A binder for this DUF222 domain-containing protein from Microbacteriaceae faces a mixed surface: a helix rich in methionine and leucine, bordered by charged side chains and an exposed strand. It has to cover the greasy patch while leaving the polar groups water or a partner.

Target sequence: MTTPYEQEMLDKMDLLLGAVQLAYAEEIKTARADLRSDPVIAAILDTCEDWTASATVINEAVRVSESGKRTVQRRIADLIGKRALMSRGAGASMSYKSTGLL

Starting minibinder, the first working design: EDEVEEALEEIEEEIRRMRRAGGNFSLEDVLDAIHIIFDLFFNSRDELDEEEREELFELLDDLMEIVIPPIKRKR

A model of the two together, with the target as the first chain:
């Protein structure tokens, strides 16, 4: 259930992301191409267009990229460190979402 | 020990540094700031008191002003 505060925050976040895309279009294009040259990373980012449960992200990326579970998990950690992926929750309730910028 | 307070102090310090740099900051700097703000919202919003919720709003506005300075980047 989304409160007025939460909806206003989400709207502002969308505006900020759009502003960043405009201000940094060429840097984003380059970073996106570099990241997505790794098929495991591409699979993870494609799976995470919206908030997606960790188990689902891992299973789908393993399936699509034909890579091992450990490799996928390491790539997820790398993407979080590079600010390309956000996480929410903990343990069994962990989920991931890309910012949409990369 | 409140991780929310530490995160708010961190992002305030990051924004202040970017303002002092006068536009001399990178996409990585902006992504770092975005990540902290979004993490607070998605993971800690129920732990934010009313003042902290308003502060998070102001931080988003501050970052927006840093990213899109009026008129100067129109060319």
């Amino acid at each position: 259930m989304t409160t007025p505060y939460e909806q206003e925050m989400l709207d502002k976040m969308d505006l900020l992301l759009g502003a960043v895309q405009l201000a940094y279009a060429e840097e984003i294009k380059t970073a996106r191409a570099d990241l997505r040259s790794d098929p495991v990373i591409a699979a993870i980012l494609d799976t995470c267009e919206d908030w997606t449960a960790s188990a689902t992200v891992i299973n789908e990326a393993v399936r699509v990229s034909e890579s091992g579970k450990r490799t996928v998990q390491r790539r997820i950690a790398d993407l979080i460190g590079k600010r390309a992926l956000m996480s929410r929750g903990a343990g069994a309730s962990m989920s991931y979402k890309s910012t949409g910028l990369l | 020990e409140d991780e929310v307070e530490e995160a708010l102090e961190e992002i305030e310090e990051e924004i202040r540094r970017m303002r002092r740099a006068g536009g001399n900051f990178s996409l990585e700097d902006v992504l770092d700031a975005i990540h902290i703000i979004f993490d607070l919202f998605f993971n800690s919003r129920d732990e934010l008191d009313e003042e902290e919720r308003e502060e998070l709003f102001e931080l988003l506005d501050d970052l927006m002003e840093i990213v899109i300075p009026p008129i100067k980047r129109k060319r």

All structures and outcomes here are predictions, untested by experiment.

What do L27Y, H35W and F57D do together? Binder L27 lies against target Y24, E27 and I28, H35 against target R83, and F57 against target Y5, E8, M9 and K12. Predicted affinity hardly changes. The new tyrosine and tryptophan hydrogen-bond to the target backbone, while the aspartate pairs with target K12 but sits near the like-charged E8, so gains and costs may cancel.

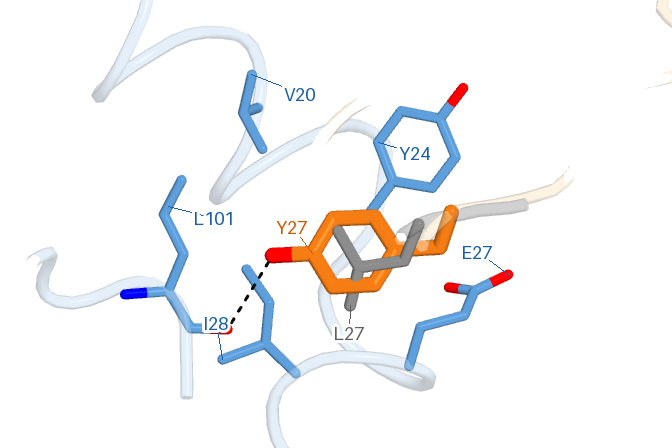
L27Y with target V20, Y24, E27, I28 and L101; the old side chain is gray, the new one orange and the target's residues blue. Each close-up shows one of several predicted models, with close polar atoms joined by dashes; the text goes by what most predictions agree on, which may be fewer bonds.

How does R45T, L63I and V67I fare? Binder R45 forms a salt bridge with target E6, while L63 and V67 cover target L16, A19 and V20. The mutant ranks about the same. Threonine trades the bridge for contact with target Y5, and both isoleucines keep their hydrophobic partners, probably preserving the fit.

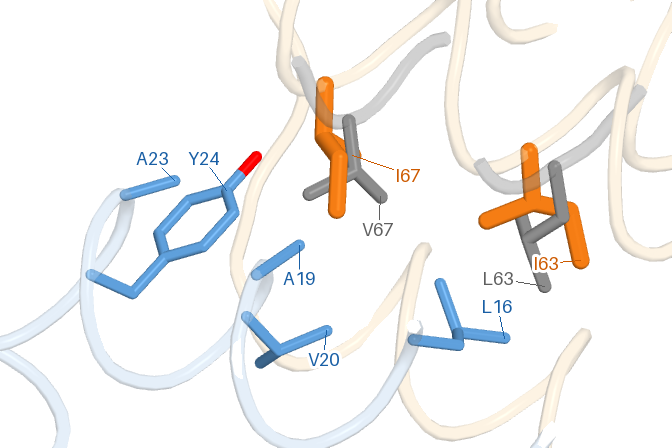
V67I and L63I with target L16, A19, V20 and Y24.

What follows from F25M, F41E and R53Y? Binder F25 grazes target Y24, F41 covers target E6, M9, L10 and M13, and R53 meets target Y5. Predicted affinity holds steady. Glutamate keeps the ring's neighbors despite the nearby charge of target E6, and the tyrosine's wider reach over target Y5, E6 and M9 may compensate.

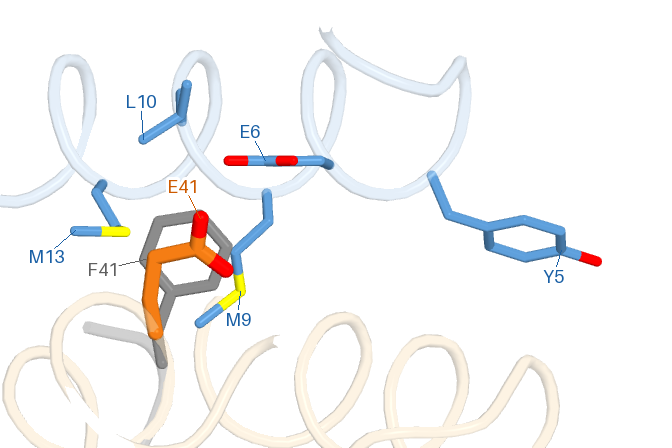
F41E with target E6, M9, L10 and M13.

And L27A, F41Q, F42L and R53A? Alongside three positions already described, these replace binder F42, which nestles among target L10, M13, W51, M86 and R88. Predicted affinity decreases sharply. No reliable binding arrangement emerges, plausibly because side chains shrink at both ends of the interface at once.

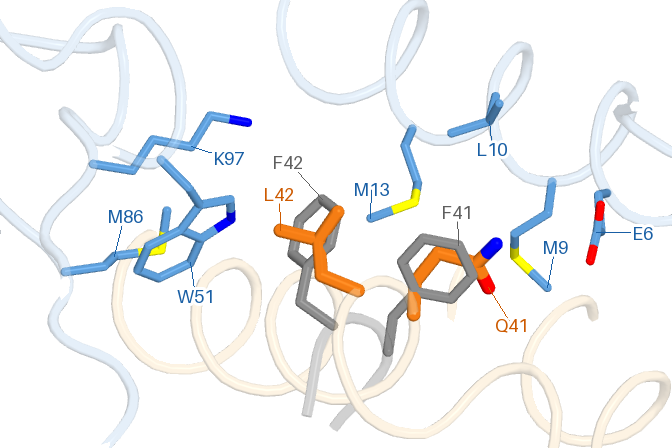
F41Q and F42L with target M9, L10, M13, W51 and M86.

Where do S26A, D32E, F41M and L56P lead? Binder S26 brushes target Y24, D32 pairs with target R83, and F41 and L56 share target M9. This mutant ranks worse. The salt bridge survives, but methionine reaches only target M9, and proline, lacking a backbone NH, may strain the binder's third helix.

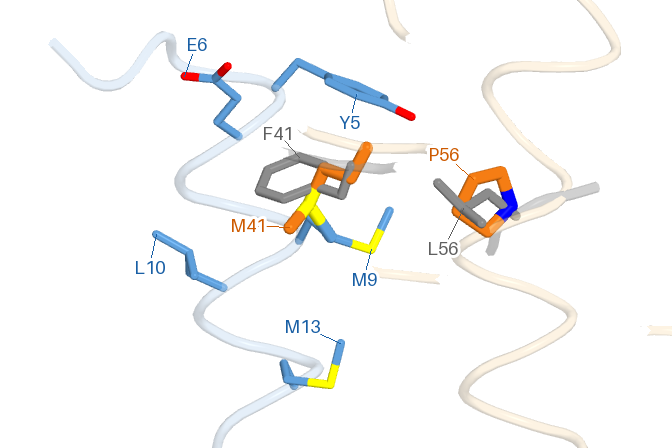
F41M and L56P with target E6, M9, L10 and M13.

What about F25H, N43Y and R73N? Binder F25 and R73 skim the target, whereas N43 hydrogen-bonds to the backbone of target S87 and G89. Predicted affinity decreases. Histidine gains a hydrogen bond to target Y24, but the other two find no lasting partner, suggesting that the short amide of N43 suits that stretch of backbone.

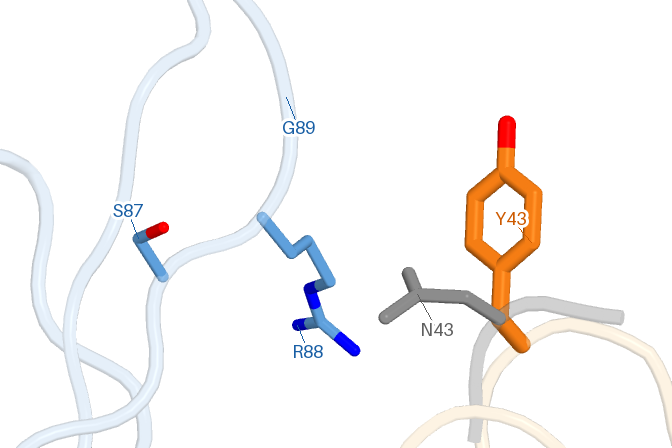
N43Y with target S87, R88 and G89.

How do V30L, D32G, F42E and R53F play out? Binder V30 touches target Y24, D32 pairs with target R83, F42 sits by target W51, and R53 meets target Y5. The ranking is essentially unchanged. Glycine loses its salt bridge, but glutamate stays against target W51 and forms another with R88, perhaps offsetting the lost ring. Leucine also reaches target V20.

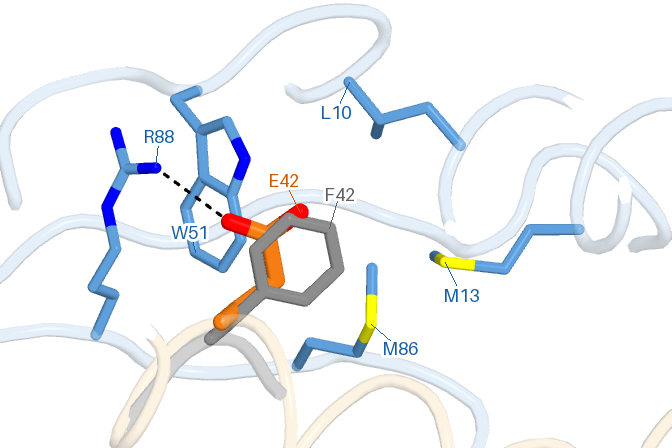
F42E with target L10, M13, W51, M86 and R88.

What happens with E13R, F42Y and R53Q? Binder E13 has no regular target partner, F42 lies between the target's helix and strand, and R53 touches target Y5. Predicted affinity stays level. Tyrosine retains target M13, W51 and M86, and glutamine retains Y5, so the main packing seems preserved.

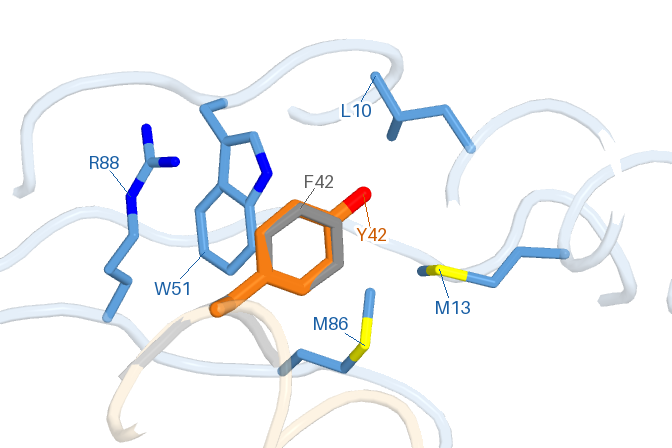
F42Y with target M13, W51 and M86.

What comes of N43W, R53Y and F57Y? Binder N43 bonds to the target backbone, while R53 and F57 share target Y5. The mutant ranks worse. Both tyrosines touch the target helix, and tryptophan rests on target R88 and G89 without the amide's hydrogen bonds, again a plausible cost.

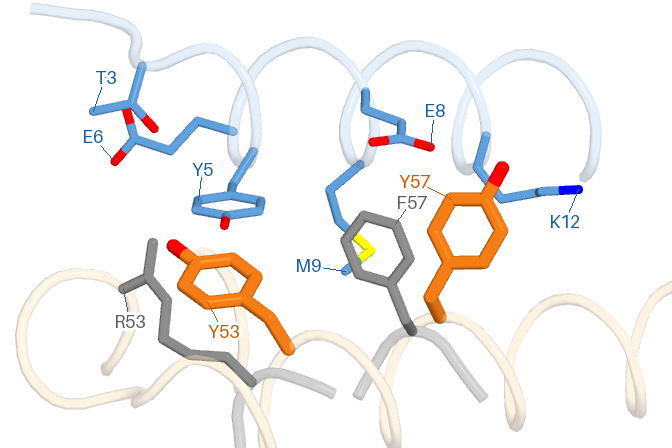
F57Y and R53Y with target Y5, E8, M9 and K12.

How do L27F, F42Y and D61T compare? Binder L27 meets target Y24, E27 and I28, F42 occupies the patch around target W51, and D61 forms a salt bridge with target K12. Predicted affinity increases, and this mutant replaces the start as the working design. Both rings keep their predecessors' partners, while threonine gives up the bridge. Phenylalanine may cover its patch more fully, but the contacts do not single out a cause.

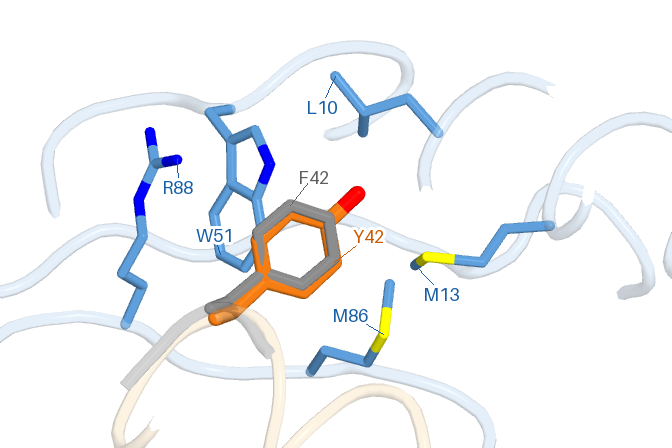
F42Y with target L10, M13, W51, M86 and R88.

What is the effect of I34T, H35F, F41Y and F57V? Binder I34 touches target L16, H35 touches target R83, and F41 and F57 flank target M9. The mutant ranks better, so all four substitutions enter the working design. Threonine keeps target L16, phenylalanine adds M86, tyrosine covers Y5, M9 and M13, and valine adds Y5. Binder V30 and L31 also gain partners, so the benefit may be spread along the second helix.

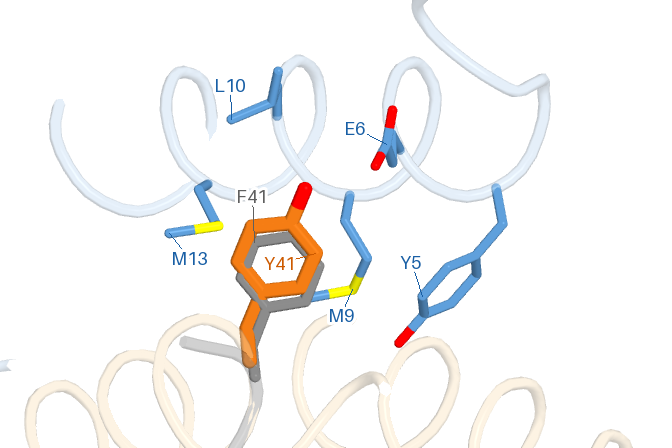
F41Y with target Y5, M9 and M13.

Where do F25L, F35L and Y41F leave the design? Binder F25 grazes target Y24, F35 covers target R83 and M86, and Y41 covers target Y5, M9 and M13. Predicted affinity decreases. Positions 35 and 41 actually gain neighbors, so local contacts do not explain it, though binder V30, L31 and V57 each lose a partner.

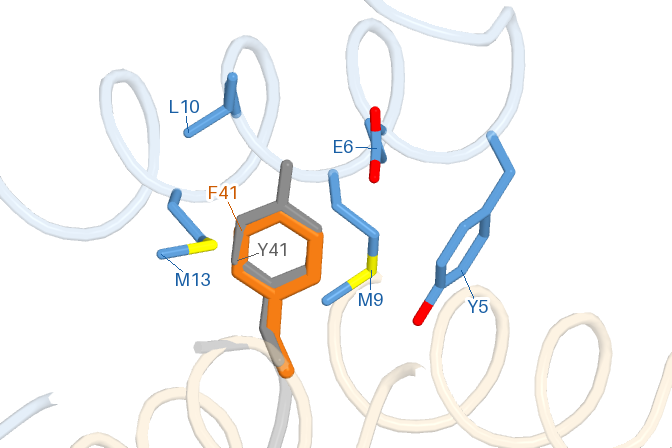
Y41F with target Y5, E6, M9, L10 and M13.

What do S26W, V30Y and Y42T bring? Binder S26 and V30 lie by target Y24, and Y42 rests on target M13, W51 and M86. This mutant ranks far worse and cannot be placed with confidence. Added bulk may crowd one end of the interface while the short threonine leaves the other underfilled.

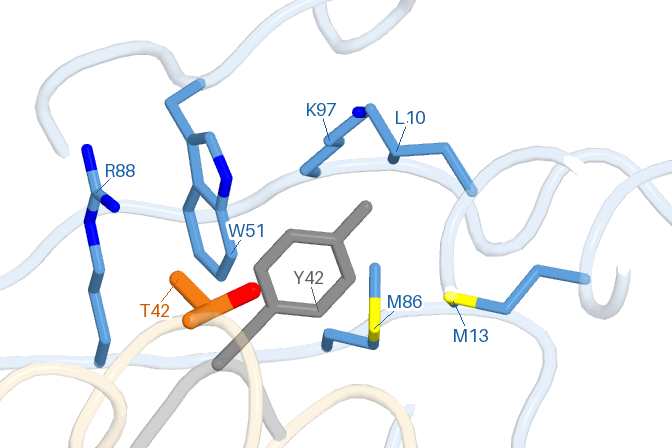
Y42T with target M13, W51, M86 and R88.

And D32G, Y42L, R45M and V67P? Binder D32 and R45 pair with target R83 and E6, Y42 adjoins target W51, and V67 covers target A19 and V20. There is a large decrease in predicted affinity, with no dependable model of the complex. Each salt bridge is expendable in an earlier mutant, so suspicion falls on losing both, on the missing ring or on the helical proline.

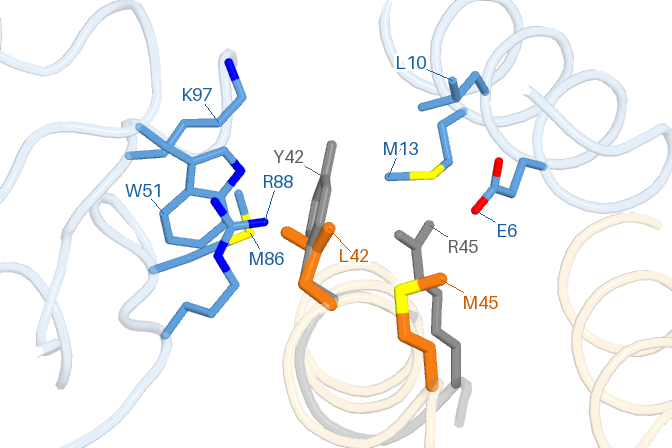
Y42L and R45M laid onto the earlier design's pose, with target E6, M13, W51 and M86.

How does the design respond to T34W, R53L, L56Y and L63W? Binder T34 and L63 share target L16, R53 touches target Y5, and L56 touches target M9. It ranks far worse. The tryptophan at 34 meets target L17 and L101 instead, and the others widen their reach, but binder F38 loses target L16. The large rings probably disturb an already close fit.

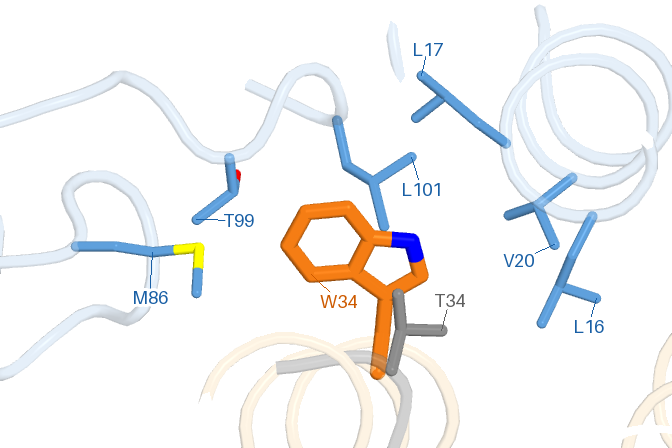
T34W with target L16, L17 and L101.

What results from V30I, L56K and L60F? Binder V30 touches target V20 and Y24, L56 touches target M9, and L60 spans target M9, K12, M13 and L16. Predicted affinity decreases, and the binder shifts position. Isoleucine keeps its partners, lysine has no steady one, and phenylalanine retains only target M9 and M13. Charge and a rigid ring seem poor replacements for these leucines.

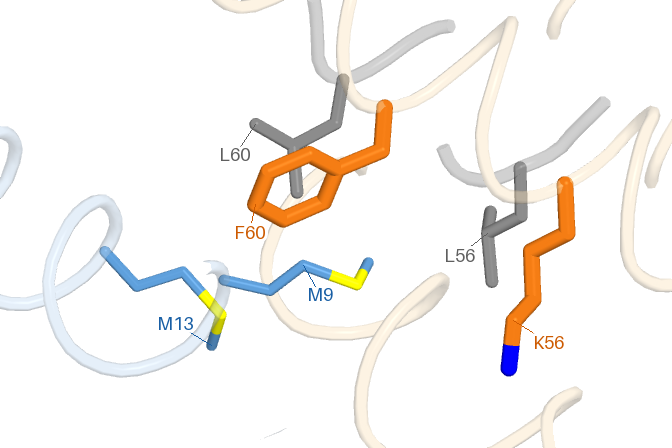
L60F and L56K with target M9 and M13, the old binder laid onto the new pose.

What do D32E, D39Q, Y41E and L60R change? Binder D32 pairs with target R83, D39 brushes target S87, and Y41 and L60 share target M9 and M13. Predicted affinity decreases steeply. The salt bridge persists, but glutamine makes no stable contact, E41 loses target Y5, and arginine leaves both methionines. Since an earlier mutant tolerates glutamate at 41, a charge at the hydrophobic position 60 is the likelier problem.

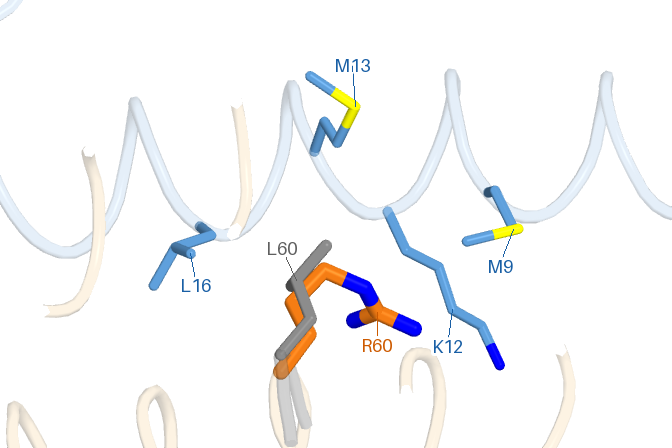
L60R with target M9, K12, M13 and L16.

The best-ranked design overall carries L27F, I34T, H35F, F41Y, F42Y, F57V and D61T, and its interface is predicted with confidence.

Final sequence: EDEVEEALEEIEEEIRRMRRAGGNFSFEDVLDATFIIFDLYYNSRDELDEEEREELVELLTDLMEIVIPPIKRKR

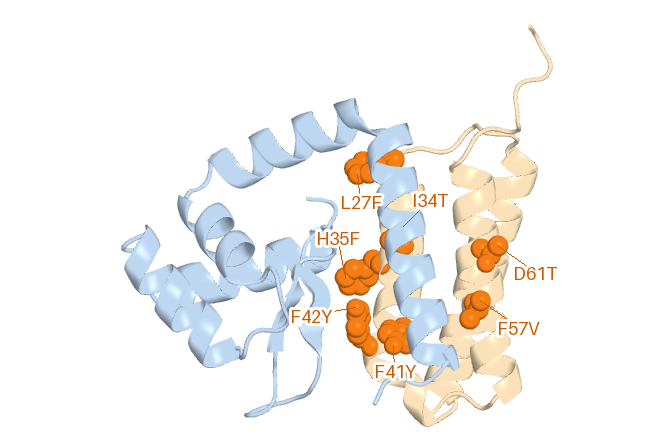
The final complex, with the target pale blue, the binder pale orange and side chains that differ from the start as orange spheres.

The predictions favor a binder that covers the target's hydrophobic stripe with two helices, although every mutant combines substitutions, so individual preferences are inferred. The binder's second helix supplies rings: F27 against target Y24 and I28, F35 against target R83 and M86, and F38, Y41 and Y42 around target M13. Position 42 accepts phenylalanine, tyrosine or, in one mutant, a glutamate paired with target R88. The third helix supplies aliphatic side chains, notably L56, L60 and L63 over target M9 to L16. At the rim, a short amide at binder position 43 suits the target backbone, while individual salt bridges appear dispensable.

The predictions disfavor mutants with leucine or threonine at binder position 42, large rings at 43, bulky aromatics together at 34, 56 and 63, positive charge at 56 or 60, or proline in the third helix.